# Mutating a minibinder against a DUF503 protein

The target was a DUF503 domain-containing protein from Desulfuromonadales: MVVGILRLELFLPAPQSLKGKRALVQKILGRCRQRFSASCAETGAQDLWQRTELGFAVVGSDEASLHTVFHHIEEEIDRIGVGDVTERYVEFLHFK

The starting binder had 69 residues: SDFEEENLTPEQRELRMQINAKALEELKKGAPSKRGERVRKILKEFLKEEAKKNPEAKEVAEEFLKEVE

A model of the two together, with the target as the first chain:
Amino acid sequence: MVVGILRLELFLPAPQSLKGKRALVQKILGRCRQRFSASCAETGAQDLWQRTELGFAVVGSDEASLHTVFHHIEEEIDRIGVGDVTERYVEFLHFK
Amino acid sequence: SDFEEENLTPEQRELRMQINAKALEELKKGAPSKRGERVRKILKEFLKEEAKKNPEAKEVAEEFLKEVE
């Protein structure tokens, strides 16, 4: 058993209000929950219009499979086309 | 599913979701030092408690625990 943690920081150029930013973040998180069965949330920058920190946690069999899931999460965010990843952090927790 | 999906039972899927949620809660706390150790401890305790609930939960939880014990 391996648990993967992905933390992404994004720059969001479009929002003109905190409400608009939050709606966009909800769209990103909803898409990721549906497609990847990942637990995810905004973990920081909640009060900023053009920045968000997103956290993701996924359990799997090995690091390679989790790297693949995280790559697809990042591709999905890019495909939505709403912002740029400015920082990326990955951690794997092995239970062996 | 598009990714690492197998023939998961509803109980296995629920347990995976709970594992993910507990790991995410530790990330939200924003304390990176020893986060891995905290998550591992919390998941061990959670899986031991789940193993007490019924035969199906016990089997699934013990599968996750075998590689840690």

The site was a sheet face where small target residues, such as S39, G55 and A57, lay alongside hydrophobic I5, V59, L93 and F95 and acidic E91. The binder met it with three helices. Each mutant was made from the working design, meaning the best one so far. All structures and binding effects here were predicted by computation, and none was measured.

## F3→K + E67→M

The binder's loop residue F3 rested against target R35, F36 and H72, while E67 in helix 3 hydrogen-bonded to the backbone of target M1.

The pair was predicted to enhance affinity and became the working design. K3 made no lasting contact, but M67 lay against M1 and formed a backbone-to-backbone hydrogen bond with target K96. Engaging both target termini may have outweighed losing the phenylalanine contacts.

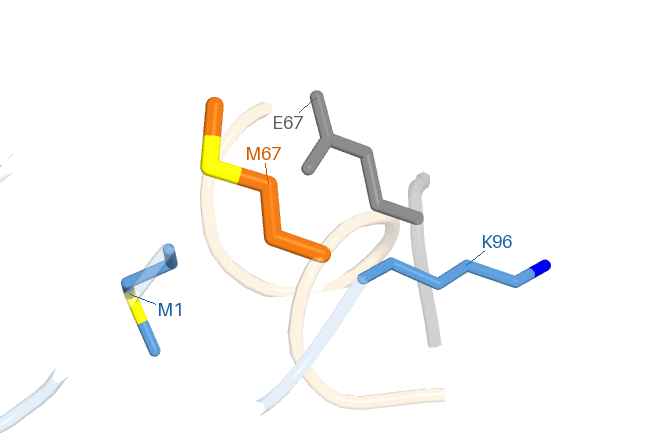
E67→M beside target M1 and K96, with the old side chain gray, the new one orange and target residues blue. Each close-up shows one of several predicted models, with close polar atoms joined by dashes; the text goes by what most predictions agree on, which may be fewer bonds.

## G36→K + F64→Y

G36 in helix 2 grazed target L93 and F95, and F64 in helix 3 leaned on target M1.

Benchmarked against the working design, this mutant ranked higher for predicted binding and replaced it. K36 covered L93 and F95 and hydrogen-bonded to the backbone of target H94, while Y64 stayed on M1. Lysine's long stem and polar tip plausibly helped, although binder A21 and R40 lost hydrogen bonds.

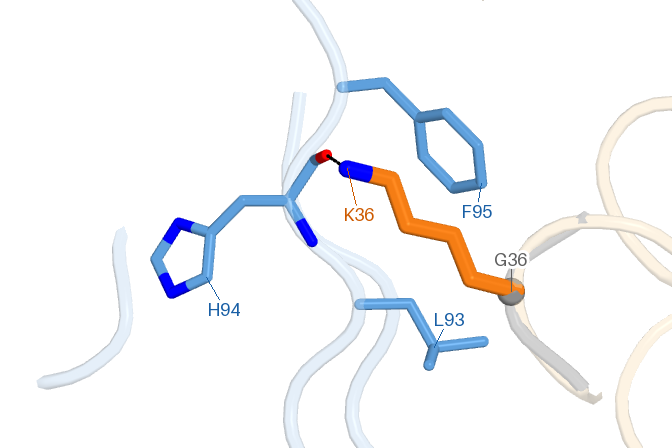
G36→K beside target L93, H94 and F95.

## A23→F + K36→T + R40→I + Y64→W

A23 in helix 1 brushed target V3 and A57. K36 spanned target L93 to F95, R40 also met F95, and Y64 touched target M1.

These mutations likely disfavored complex formation strongly and were dropped. No reliable bound arrangement emerged, so contacts could not explain the loss.

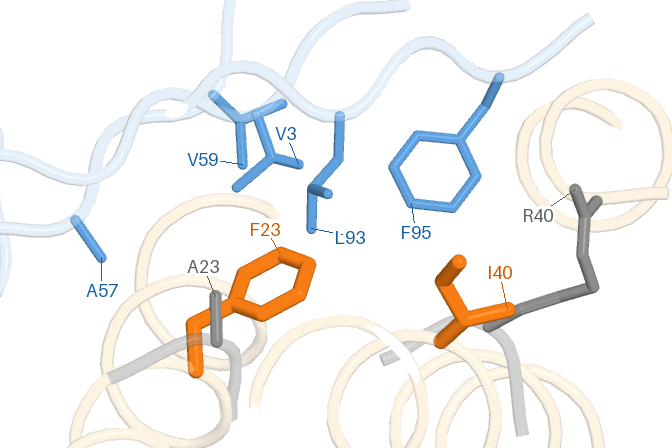
A23→F and R40→I with target V3, A57, V59, L93 and F95.

## R16→L + L24→V

In helix 1, R16 lay on target V59 and hydrogen-bonded to its backbone, while L24 covered target S39, C40 and G55.

With these mutations, predicted affinity fell sharply, and the working design stood. L16 still touched V59, but its side chain could not donate a hydrogen bond, which may have contributed. V24 additionally reached target A41, F56 and A57, so wider contact did not guarantee improvement.

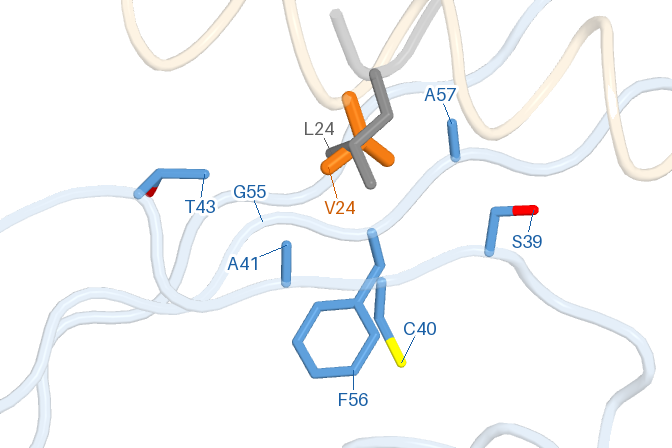
L24→V among target S39, C40, A41, G55, F56 and A57.

## P32→Y + K36→V

Loop residue P32 skimmed target Y89 and E91. K36 lay across target L93 and F95 and bonded to the H94 backbone.

Carrying both mutations, the binder was severely impaired in modelled binding and was set aside. Its placement was uncertain, though valine could not have supplied lysine's side-chain hydrogen bond.

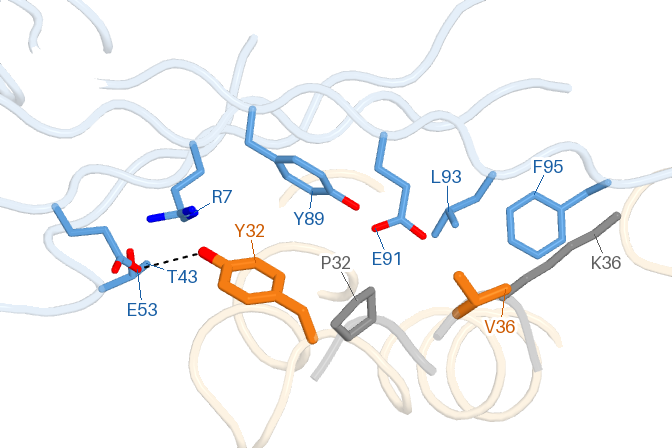
P32→Y and K36→V near target Y89, E91, L93 and F95.

## L27→D + R40→Y

L27 in helix 1 sat against target I5 and G55, and R40 in helix 2 against target F95.

Relative to the working design, the pair seemed to disfavor the computed complex heavily and was rejected. No dependable geometry resulted. Burying aspartate's charge beside I5 was one plausible cost.

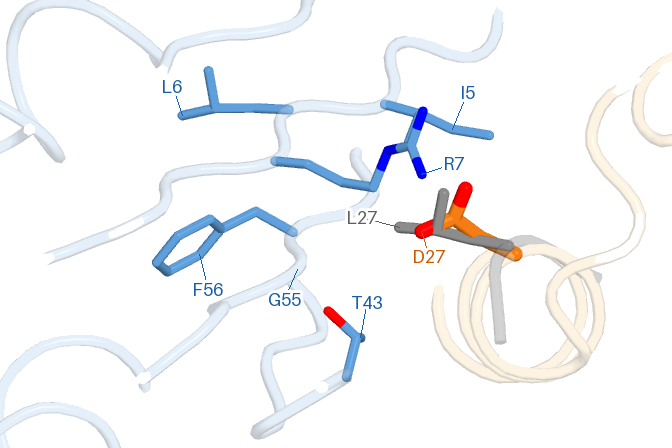
L27→D near target I5, T43 and G55.

## R16→P + L24→F + V39→L + M67→L

R16 bonded to target V59, and L24 covered target S39, C40 and G55. V39 in helix 2 touched target L93 and F95, while M67 engaged target M1 and K96.

The set was predicted to reduce affinity and was not kept. P16 nearly lost V59, F24 added target A41 and T43, L39 exchanged L93 for target V3, and L67 retained both partners. Proline removed a hydrogen bond and may have strained helix 1.

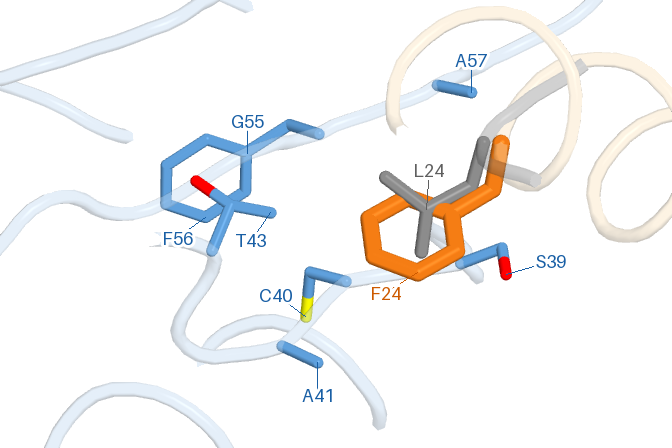
L24→F among target S39, C40, A41, T43 and G55.

## I19→Q + R35→Y

I19 in helix 1 contacted target V59, and binder R35 in helix 2 formed a salt bridge with target E91.

This mutant ranked far below the working design for predicted binding and was discarded. It could not be placed reliably, but removing a positive charge and making a hydrophobic contact polar could each have hurt.

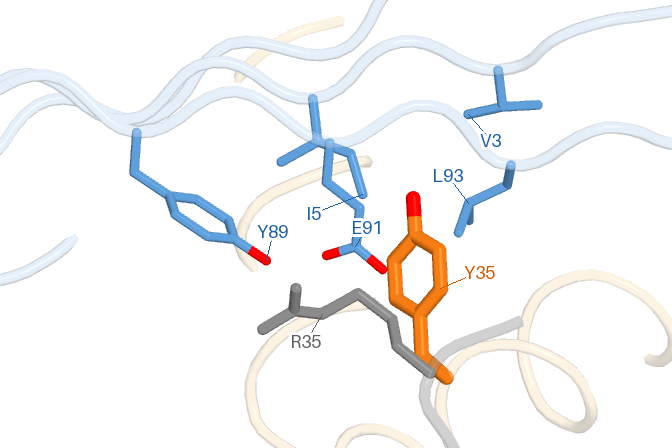
R35→Y near target I5, Y89, E91 and L93.

## L27→V + V68→E

L27 touched target I5 and G55, while V68 in helix 3 rested on target M1 and F95.

The pair likely disfavored complex formation by a wide margin and was left behind. Without a trustworthy bound model, shorter reach at position 27 and charge beside F95 remained only possible causes.

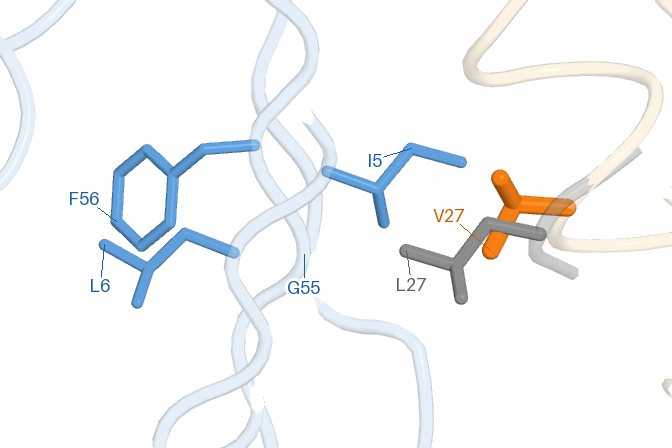
L27→V beside target I5, L6, G55 and F56.

## E5→Y + R35→K

The binder's loop residue E5 hydrogen-bonded to target S37, and R35 paired with target E91.

Through these changes, computed affinity fell steeply, so neither was kept. Y5 lay against S37 without the hydrogen bond, while K35 preserved the salt bridge. Binder L27 lost target G55, and K36 lost target L93. Either E5's bond or arginine's particular reach may have mattered.

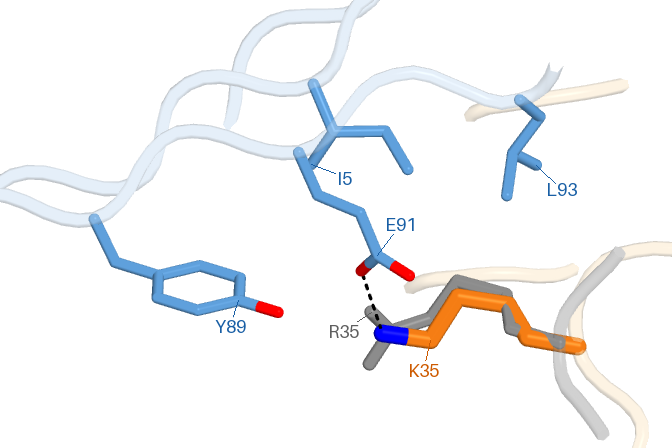
R35→K near target I5, Y89, E91 and L93.

## K66→I + V68→S

In helix 3, K66 scarcely reached target K96, whereas V68 sat against target M1 and F95.

With this pair, the binder was greatly impaired in predicted binding and was dropped. I66 settled against K96, but S68 made only glancing contact with M1 and F95. Small, polar serine probably covered that hydrophobic patch poorly.

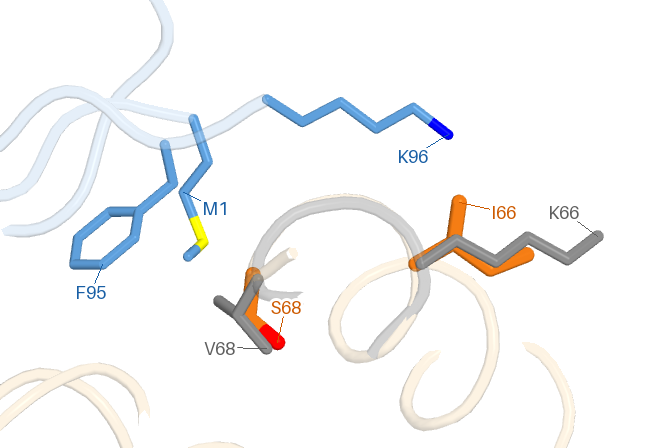
K66→I and V68→S with target M1, F95 and K96.

## L24→S + L27→I

These helix 1 leucines shared target G55, with L24 also on target S39 and C40, and L27 on target I5.

Relative to the working design, the mutations seemed to disfavor the modelled complex strongly and were rejected. S24 hydrogen-bonded to S39, and I27 added target T43, F56 and A57. These gains apparently could not replace the fit of the leucines.

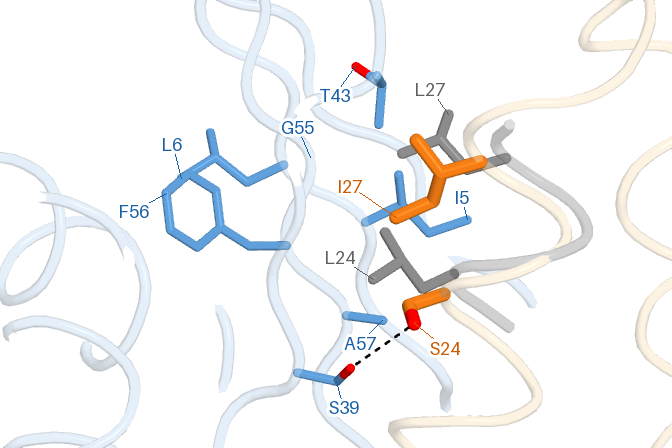
L24→S and L27→I among target I5, S39, T43, G55, F56 and A57.

## L24→I + K36→Y

L24 occupied the patch at target S39, C40 and G55, while K36 engaged target L93, H94 and F95.

The prediction was a large loss of affinity, and the working design remained. I24 traded C40 for target F56 and A57, and Y36 reproduced lysine's contacts, including the hydrogen bond. The contacts offered no clear explanation.

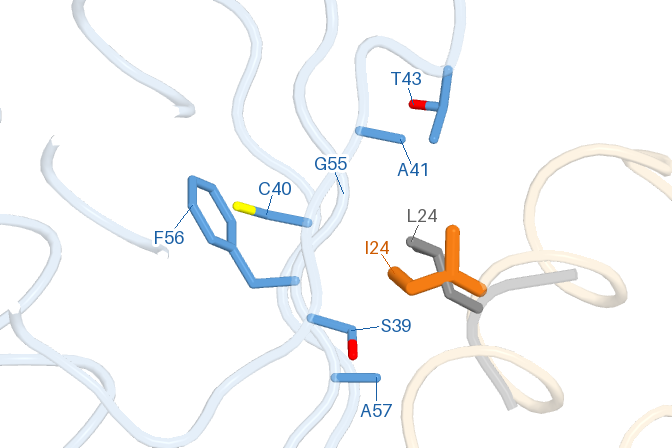
L24→I among target S39, C40, G55, F56 and A57.

## E5→T + R16→W + L24→T + R35→I

E5 and R16 hydrogen-bonded to target S37 and V59, respectively. L24 covered the patch around target C40, and R35 paired with target E91.

Benchmarked against the working design, the mutant ranked much lower for computed binding and was discarded. No convincing complex emerged, although isoleucine could not have maintained the salt bridge.

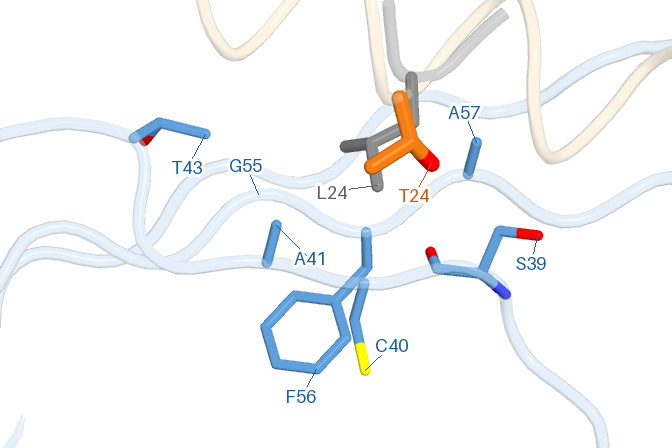
L24→T near target S39, C40 and G55.

## E4→L + K66→A

Loop residue E4 hydrogen-bonded to target S61, and K66 lightly touched target K96.

The pair likely left complex formation about the same and was not adopted. L4 found no stable partner, A66 still grazed K96, and binder E5 moved its hydrogen bond from target S37 to the S61 backbone, perhaps compensating for E4.

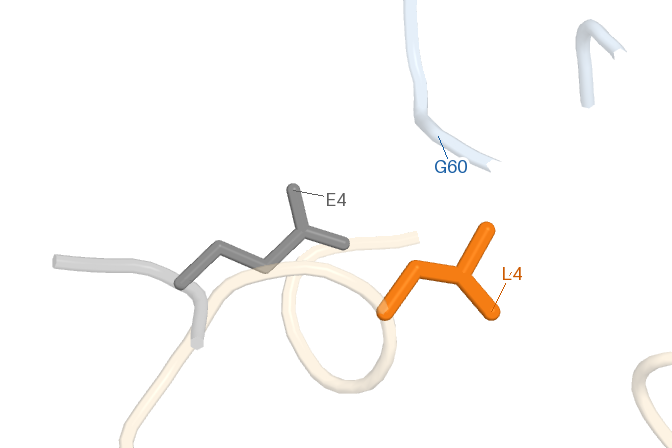
E4→L beside target G60.

## I19→V + R35→F + R40→W + V68→L

I19 touched target V59, and R35 paired with target E91. R40 and V68 shared target F95, with V68 also on target M1.

Once these mutations were made, predicted affinity fell sharply, and none was retained. The binder's position was unresolved. Phenylalanine's inability to form a salt bridge was one possible cause.

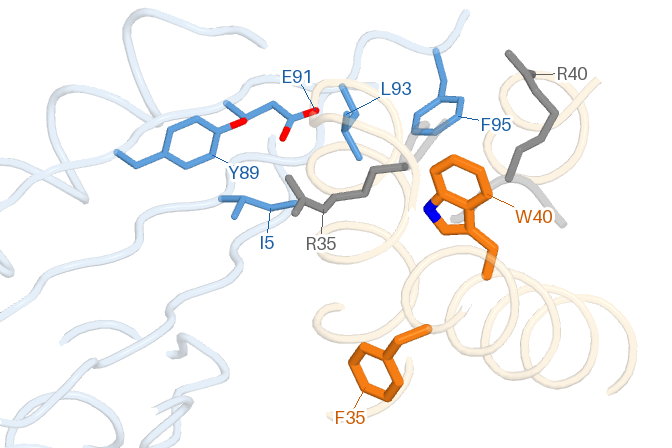
R35→F and R40→W near target E91, L93 and F95.

## R35→H + K36→S

In helix 2, R35 bridged to target E91, while K36 lay along target L93 to F95.

Carrying this pair, the binder was far weaker in expected binding and was set aside. No credible arrangement emerged, but both replacements were shorter and largely uncharged, so they may have failed to engage those partners.

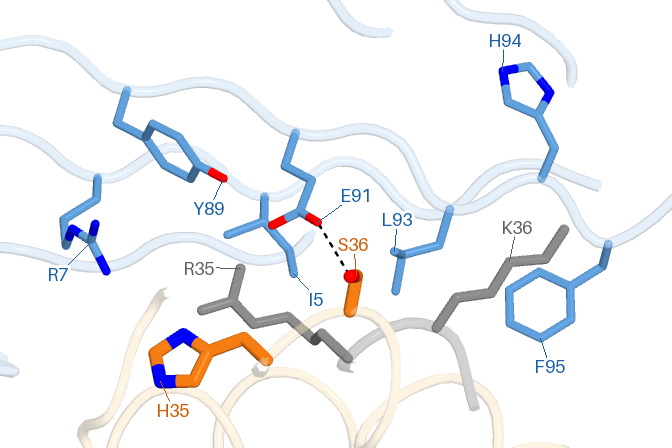
R35→H and K36→S near target E91, L93, H94 and F95.

## E4→L + E5→L + R13→K + I42→R

E4 and E5 hydrogen-bonded to target S61 and S37, respectively. Neither R13 in helix 1 nor I42 in helix 2 consistently touched the target.

Relative to the working design, the set seemed to favor the computed complex and was kept. L4 rested on target M1 and G60, L5 met target S65, and binder D2 gained hydrogen bonds to S61. K13 and R42 made no lasting contact. Because E4→L had brought no gain alongside K66→A, the benefit may have required wider loop repacking or indirect help from the helix mutations.

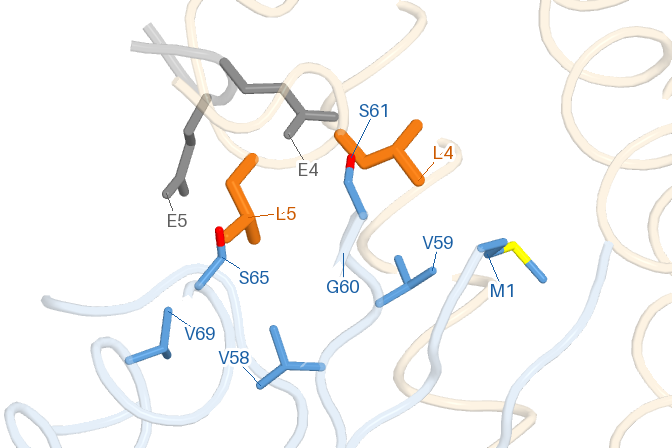
E4→L and E5→L near target M1, G60, S61 and S65.

## The final design and the target's preferences

The best design combined F3→K + E4→L + E5→L + R13→K + G36→K + I42→R + F64→Y + E67→M. It ranked far above the start for predicted binding, with a confidently modelled interface.

Its sequence was: SDKLLENLTPEQKELRMQINAKALEELKKGAPSKRKERVRKRLKEFLKEEAKKNPEAKEVAEEYLKMVE

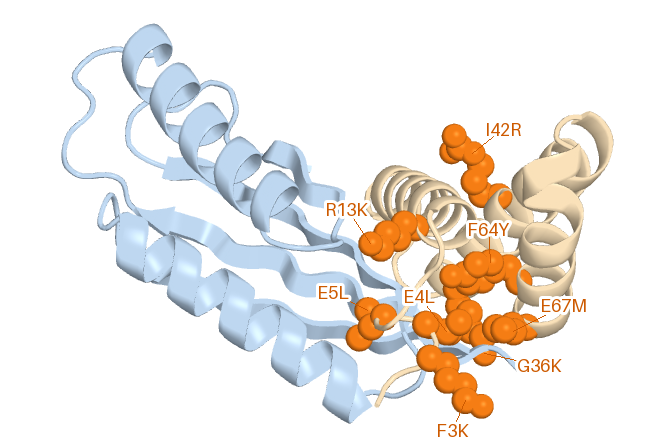
The final complex, with the target pale blue, the binder pale orange and side chains that differed from the start as orange spheres.

In helix 1, the predictions favored leucine at position 24 over the target's small sheet residues, leucine at 27 against target I5, and isoleucine at 19 against target V59. R16 and the never-mutated N20 donated hydrogen bonds to the target backbone.

In helix 2, they favored long, positive side chains: R35 for target E91, K36 for the target H94 backbone, and R40 alongside V39 on target F95. Around target M1, they favored the nonpolar surfaces of Y64, M67 and V68, with the binder's D2, L4 and L5 engaging the target's G60 to S65 stretch.

The predictions disfavored mutants that replaced R16, I19, L24, L27, R35, K36, R40 or V68, even with similar residues, and those that put polar groups on hydrophobic patches. Since every mutant combined mutations, these preferences for individual positions remained inferences.